Side-chain replacements in a minibinder against a Roseivirga protein

The target was a DUF429 domain-containing protein from Roseivirga.

Target sequence: MVCGIDYGSKMAGTTSVCYIKEGVVKIERSTKKQDADAMILAFCQREQPELIALDAPLSLPGVYSAKDGFQDYFYRVCDKELKAMSPMFLGGLTARAMKLKAMLSEIKIIEAYPVFRAKALELHKFGYRGKTPDIKAILNKLGGVFATAEILSSHDMDALLCLEIGQRFLQKKTQRSGLVEEGVIYY

Starting binder sequence: DEPFYPNFSYKSLSDEEKEEFAEFLAWILKQSGGNPKVQKAVMKVIKHLGIDEDLVKRYLRKMEQ

The predicted pose of the binder on its target:
């Protein structure tokens, strides 16, 4: 079973975990002043996903691995290619994500970029991340089981896109950016 | 020669976010096992962003116990 996660600040109530159970999309949401990492760990213990598609950096620029051939202190190749934010400027979020991955070492976790997936699907035409998004149109564009989703926020939508990326990853239908030795983003 | 976005600001971070960032840099240093290339890279980030070096050192000492 696959889940998609939009990974927010620890206590801000901006983390959504999206998965499929009994043919329906389910979404678990952090609340303000609740530890989002504890919520994710409890979810993993309960539902035991085989794959997590996570919207957060899971590695550092290669200079911090001491490997030769890396000189950028702020960006990985994948960050530059996809114009993503630097893992170093995300700081504490990157540290939390990497610690979470280490704690869940028995689960495959991939780094996903839902914004770039939304771009490929032209979801901006339906107001993706806009003021008044057409959620039903976006869900119909995704189709299948994704149309069962009950989206309450942009975080839910991005988690759903991470889930969609994770499913395509298992089907070997994702694109990827970056170097295996530094970090790879799937979209 | 390093790209640096003009609207990123370490000083705009909350106190909690600053603590987490300093802890993050200390963690990188600990994982490096004393590698001087990694130490040089972290020091450049500290200097460039104006990060509190003493706070980073305090977290590193905590982790090395």
């Amino acid at each position: 079973m696959v889940c998609g996660i939009d990974y927010g600040s620890k206590m801000a109530g901006t983390t959504s975990v999206c998965y499929i159970k009994e043919g329906v999309v389910k979404i678990e949401r952090s609340t303000k002043k609740q530890d989002a990492d504890a919520m994710i760990l409890a979810f993993c213990q309960r539902e035991q996903p085989e794959l997590i598609a996570l919207d957060a950096p899971l590695s550092l620029p290669g200079v911090y691995s001491a490997k030769d051939g890396f000189q950028d202190y702020f960006y990985r190749v994948c960050d530059k290619e996809l114009k993503a934010m630097s893992p170093m400027f995300l700081g504490g979020l990157t540290a939390r994500a990497m610690k979470l991955k280490a704690m869940l070492s028995e689960i495959k976790i991939i780094e996903a970029y839902p914004v770039f997936r939304a771009k490929a699907l032209e979801l901006h035409k339906f107001g993706y991340r806009g003021k008044t998004p057409d959620i039903k149109a976006i869900l119909n564009k995704l189709g299948g089981v994704f149309a069962t989703a009950e989206i309450l926020s942009s975080h839910d939508m991005d988690a759903l896109l991470c889930l969609e990326i994770g499913q395509r990853f298992l089907q070997k239908k994702t694109q990827r950016s970056g170097l295996v030795e530094e970090g790879v983003i799937y979209y | 020669d390093e790209p640096f976005y003009p609207n990123f600001s370490y000083k705009s971070l909350s106190d909690e976010e600053k603590e987490e960032f300093a802890e993050f840099l200390a963690w990188i240093l600990k994982q490096s096992g004393g590698n001087p290339k990694v130490q040089k890279a972290v020091m450049k980030v500290i200097k460039h962003l104006g990060i509190d070096e003493d706070l980073v050192k305090r977290y590193l000492r905590k982790m090395e116990q």

All structures and binding outcomes here were computed, and none was measured.

With p.His48Asn in the binder's second helix, the predicted hold on the target stayed about the same. Neither histidine nor asparagine made a steady contact, so the position appeared to contribute little in this pose. The starting binder remained the best design so far.

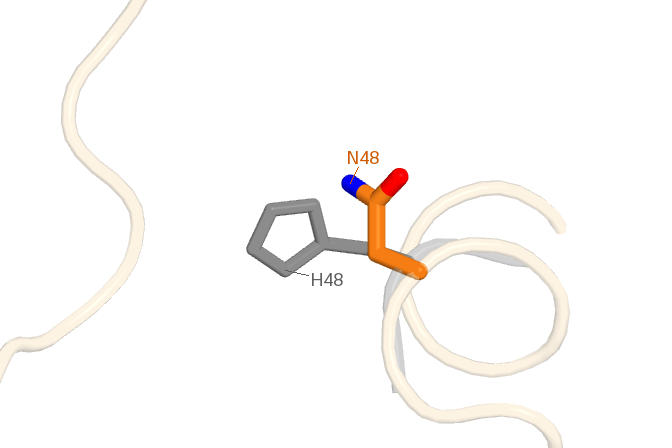
The p.His48Asn site, with the old side chain gray and the new one orange; target residues, blue in close-ups, are too distant to appear. Only one of the repeated predictions is pictured each time, with dashes for its possible hydrogen bonds; only those that persist from model to model count as bonds in the text.

When p.Phe8Tyr was put into the binder's opening loop, predicted affinity rose, and this mutant became the best design so far. Tyrosine adds a hydroxyl to the ring, but it simply rested against target Phe89 as phenylalanine had. Binder Val38 gained contact with target Ser65, while binder Tyr5 lost target Phe89. These contacts did not clearly explain the gain.

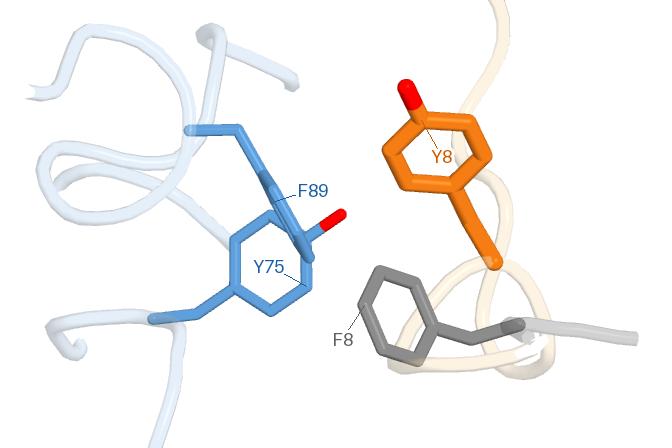
The p.Phe8Tyr replacement with target Tyr75 and Phe89.

Following p.Lys37Arg in the second helix, the target was predicted to be bound about as well as by the best design so far. Arginine preserved the positive charge, the salt bridge to target Asp68 and the hydrogen bond to the backbone of target Ala66, which probably explained the tie. Lysine was retained.

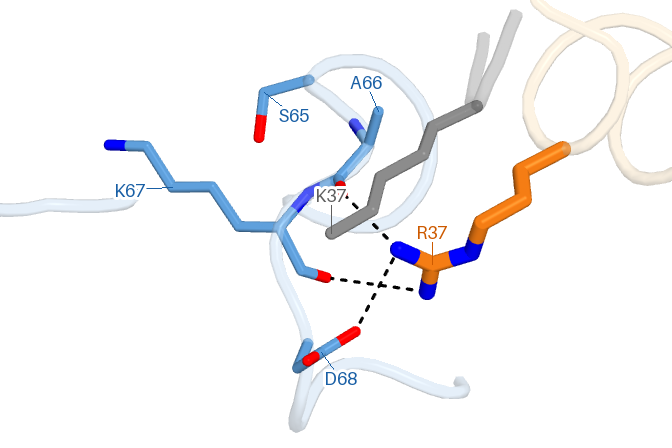
The p.Lys37Arg replacement with target Ser65, Ala66, Lys67 and Asp68.

The next mutant combined p.Glu2Asp, p.Tyr8Val and p.Trp27Met: predicted binding deteriorated, and it was set aside. Binder position 2 had no steady contact either way, and Val8 still reached target Phe89. In the first helix, Trp27 had lain against target Ala95, Met98 and Lys99, whereas methionine found no steady partner. Losing that broad ring was a plausible cause, although it was not tested alone and binder Lys37 also lost its polar contacts.

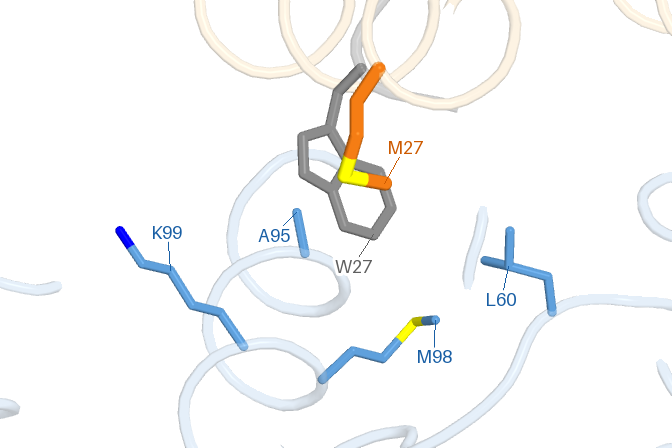
The p.Trp27Met replacement with target Leu60, Ala95, Met98 and Lys99.

For p.Tyr5His, p.Phe21His and p.Leu49Met together, binding was expected to rise, and all three were carried forward. In the binder's first helix, Phe21 had leaned on target Phe74 and Met88. Histidine, a ring with polar nitrogens, instead hydrogen-bonded to the backbone of target Met88 and touched Gly91. The flexible binder Met49 kept leucine's contact with target Phe74 and added Phe89, while binder position 5 still only grazed target Tyr75. The pose also shifted, and no single replacement could be credited.

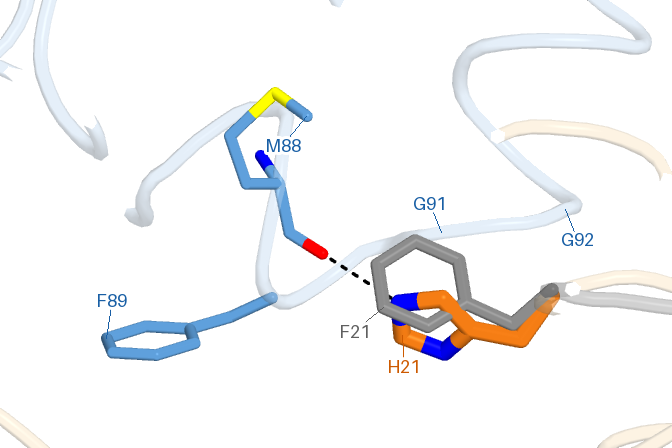
The p.Phe21His replacement with target Met88, Phe89, Gly91 and Gly92.

With p.Asp1Glu, p.Pro3Tyr and p.Phe24Gly present, the predicted hold loosened greatly, and the mutant was dropped. Binder Phe24, in the first helix, had nestled among target Leu60, Met88, Gly91, Thr94 and Ala95; glycine merely brushed Gly92 and Ala95. In the binder's loop, position 1 stayed out of contact, while Tyr3 gained contacts with target Tyr75 and Lys80. Emptying a largely nonpolar pocket, with a residue that also destabilizes helices, probably outweighed those gains.

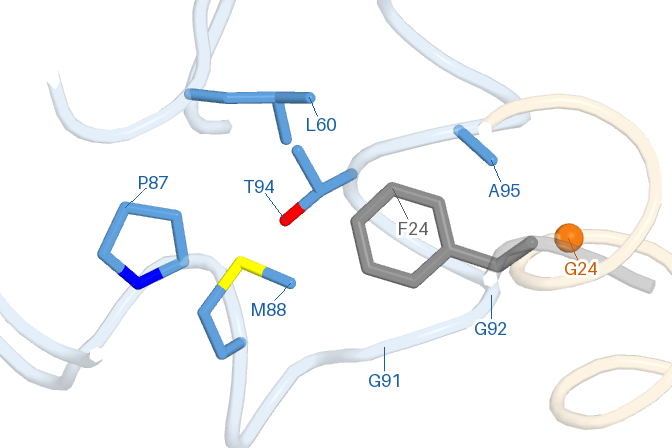
The p.Phe24Gly replacement with the surrounding target residues, including Leu60, Met88, Thr94 and Ala95.

When p.Phe24Tyr alone was put into the binder, predicted affinity fell, so phenylalanine stayed. Tyrosine touched the same target residues, Leu60, Met88, Gly91, Thr94 and Ala95, so lost contacts were not the explanation. Its hydroxyl may have crowded the pocket or been buried without a hydrogen-bonding partner.

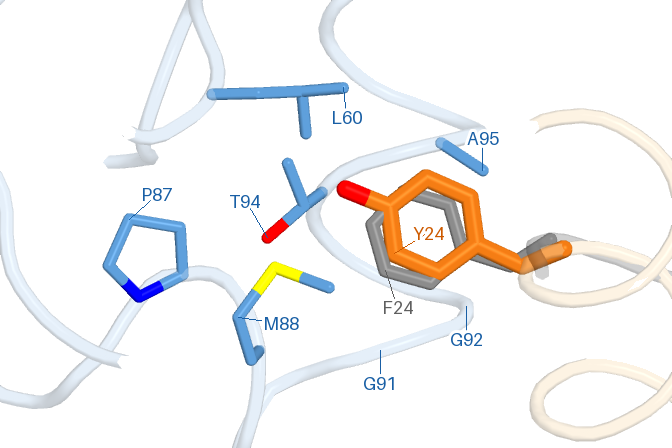
The p.Phe24Tyr replacement with the surrounding target residues, including Leu60, Met88, Thr94 and Ala95.

Following p.Ala41Gly in the second helix, the target was predicted to be bound better, making this the best design so far. Alanine had touched target Val63, Tyr64 and Tyr73, whereas glycine made a backbone hydrogen bond to Tyr64. Binder Lys40 also gained contact with target Tyr73, although binder Val42 and Met49 lost contact with target Tyr64 and Phe74, respectively. Removing the methyl group may have let the helix settle closer, repaying glycine's usual cost to helix stability.

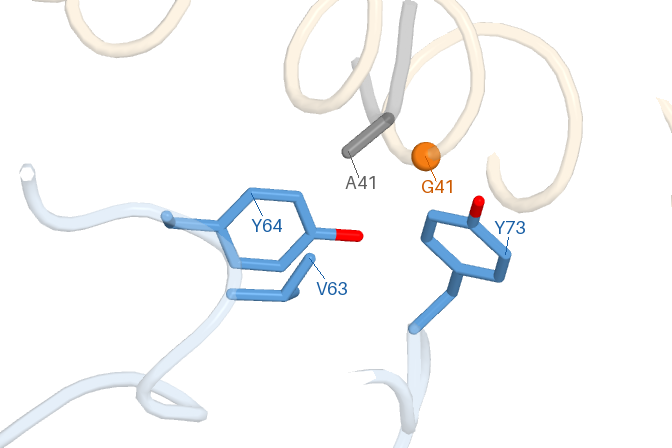
The p.Ala41Gly replacement with target Val63, Tyr64 and Tyr73.

The p.Lys37Arg replacement was then tried in this new background: predicted binding held steady, and lysine stayed. Binder Lys37 now lay against target Val63 and hydrogen-bonded to the backbone of target Phe70. Arginine did both, suggesting that either long, basic side chain could serve.

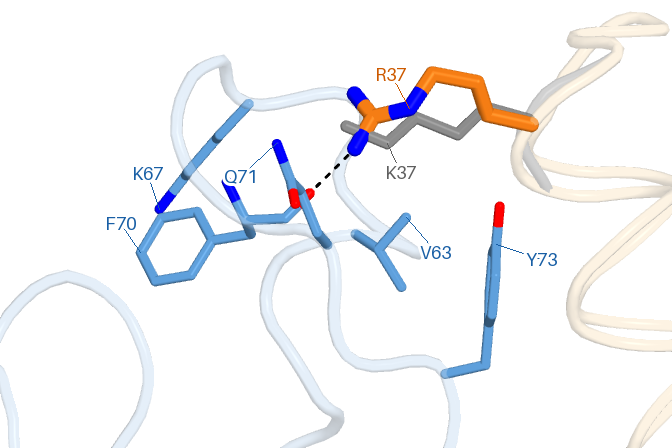
The p.Lys37Arg replacement with target Val63, Lys67, Phe70, Gln71 and Tyr73.

For p.Ser9Asp, p.His21Leu and p.Val38Arg together, binding was expected to fall sharply, and none was kept. Binder position 9 had no steady contact before or after. Leucine's side chain could not reproduce the hydrogen bond from binder His21 to the backbone of target Met88, and only skimmed that region. In the second helix, Arg38 kept valine's contact with target Tyr64 and hydrogen-bonded to its backbone, but binder Gly41 lost its own bond to Tyr64. Either disturbance could have contributed.

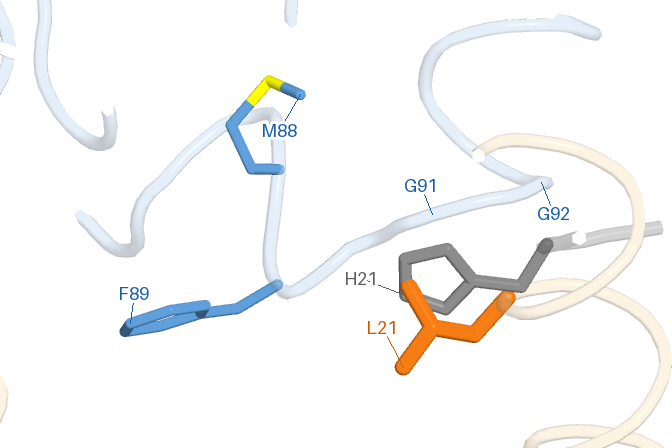
The p.His21Leu replacement with target Met88, Phe89, Gly91 and Gly92.

With p.Asp54Glu in the binder's third helix, the predicted hold was about unchanged, and aspartate was retained. Neither acid made steady contact with the target, so a slightly longer side chain of the same charge presumably had little to alter.

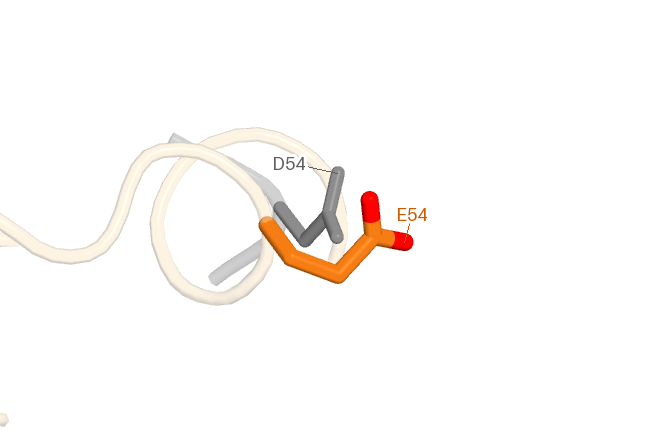
The p.Asp54Glu site, with no target residue close enough to be drawn.

When p.Glu17Arg, p.Val38Glu and p.Val45Gln were put into the binder, predicted affinity fell steeply, and the mutant was discarded. Binder Glu17, in the first helix, had hydrogen-bonded to target Ser9. In the second helix, Val38 had touched target Tyr64, and Val45 had touched target Phe74 and Met88. The mutant could not be placed reliably on the target, so its contacts were unknown. Reversing a charge while making two nonpolar positions polar may have disrupted both helices' footing.

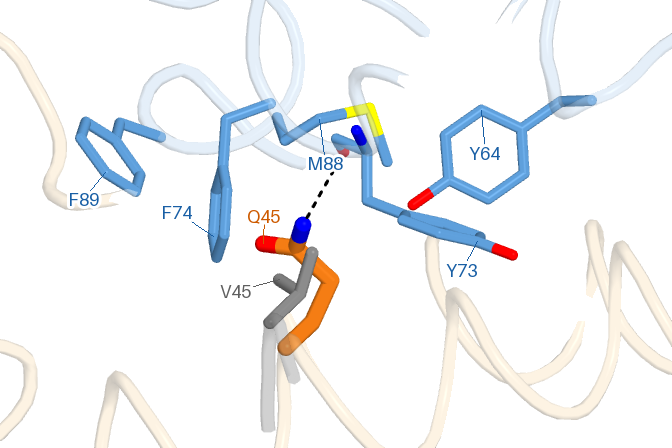
The p.Val45Gln replacement with target Tyr64, Tyr73, Phe74, Met88 and Phe89.

Following p.Glu2Asp, p.Glu16Leu and p.Glu20Leu, the target was predicted to be bound better, and this became the best design so far. In the binder's first helix, Leu16 lay against target Lys10, where glutamate had made no steady contact. Leu20, like its predecessor, only grazed target Lys10, Gly92 and Arg96, and binder Asp2 newly brushed target Arg129. Binder Glu17 traded its hydrogen bond to target Ser9 for one to the Lys10 backbone, while still touching Ser9. Leucine may have suited the hydrocarbon stem of that lysine, but the replacements were not tested separately.

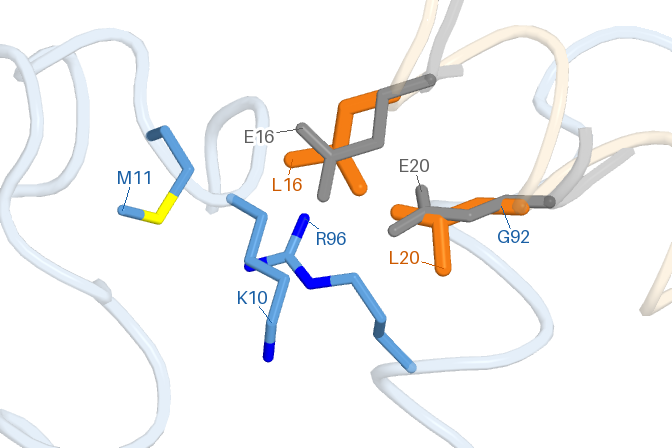
The p.Glu20Leu and p.Glu16Leu replacements with target Lys10, Met11, Gly92 and Arg96.

Another mutant combined p.Glu17Gln, p.Phe24Tyr and p.Lys40Arg: predicted binding deteriorated greatly, and it was not kept. No trustworthy pose emerged to compare with the old contacts of binder Glu17 with target Ser9 and Lys10, binder Phe24 with its pocket, and binder Lys40 with target Tyr73. Tyrosine at position 24 had already been unfavorable alone, but neutralizing Glu17 or enlarging Lys40 might have added to the loss.

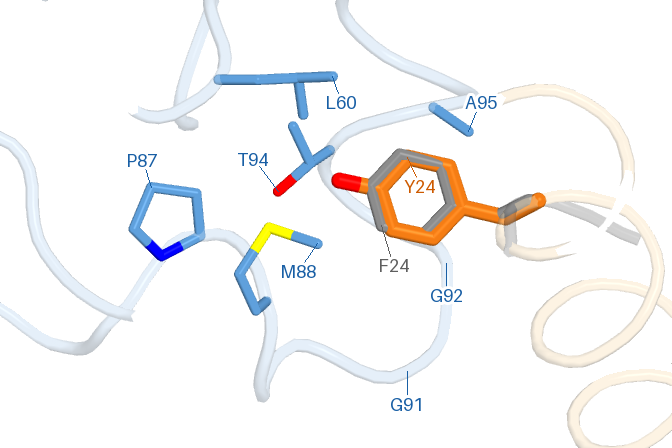
The p.Phe24Tyr replacement with the surrounding target residues, including Leu60, Met88, Thr94 and Ala95.

For p.Lys37Arg in the updated binder, binding was expected to hold, and lysine again stayed. Arginine kept the hydrogen bond to the backbone of target Phe70 but lost contact with target Val63, suggesting that this contact mattered little.

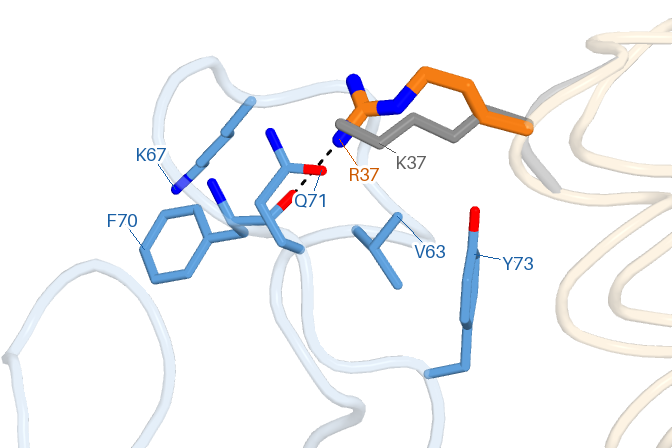
The p.Lys37Arg replacement with target Val63, Lys67, Phe70, Gln71 and Tyr73.

With p.Leu16Glu, p.Leu20Glu and p.His21Tyr present, the predicted hold loosened, and the mutant was set aside. Binder Glu16 only brushed target Lys10 and Met11, although Glu20 made firmer contact with target Arg96 than leucine had. Binder Tyr21 kept histidine's hydrogen bond to the backbone of target Met88 and its contact with Gly91, but lost Phe89. The result was consistent with the leucines being useful, though the larger ring at position 21 could also have been responsible.

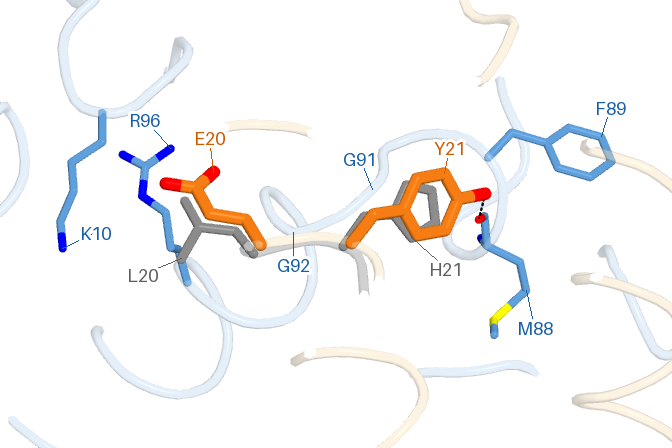
The p.His21Tyr and p.Leu20Glu replacements with target Lys10, Met88, Phe89, Gly91, Gly92 and Arg96.

The best design overall carried p.Glu2Asp, p.Tyr5His, p.Phe8Tyr, p.Glu16Leu, p.Glu20Leu, p.Phe21His, p.Ala41Gly and p.Leu49Met. It was predicted to bind far better than the starting binder, with a confidently modelled interface.

Final binder sequence: DDPFHPNYSYKSLSDLEKELHAEFLAWILKQSGGNPKVQKGVMKVIKHMGIDEDLVKRYLRKMEQ

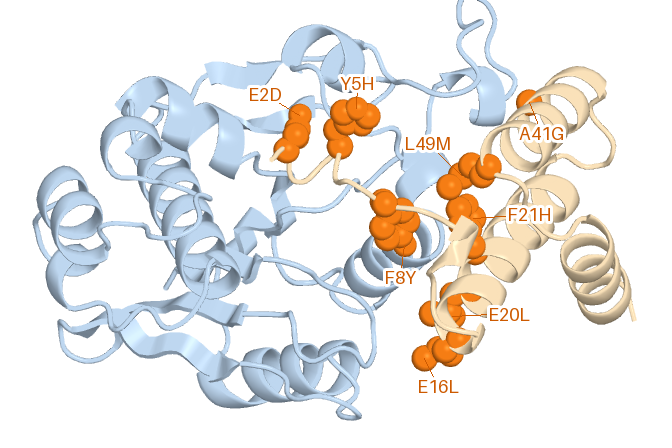
The final complex, with the target pale blue, the binder pale orange and side chains that differ from the start as orange spheres.

The predictions favored a nonpolar core on the binder's first helix: Phe24 in the pocket formed by target Leu60, Met88, Gly91, Thr94 and Ala95, flanked by Trp27 against target Met98 and Ile28 against target Leu60 and Tyr64. On evidence from combined replacements, they also favored binder His21 bonding to the target Met88 backbone, and binder Leu16 and Glu17 beside target Lys10.

On the binder's second helix, they favored glycine over alanine at position 41, next to target Tyr64, with nonpolar Val38, Val45 and Met49 meeting target Tyr64, Phe74, Met88 and Phe89. Binder position 37 accepted lysine or arginine. In the binder's loop, tyrosine was preferred to phenylalanine at position 8, and it ended up against target Leu90.

The clearest thing to avoid was tyrosine at binder position 24. With less certainty, because other replacements accompanied them, the predictions also disfavored removing the rings at binder positions 21, 24 or 27, taking the negative charge from position 17, and putting charged or polar side chains at positions 38 and 45.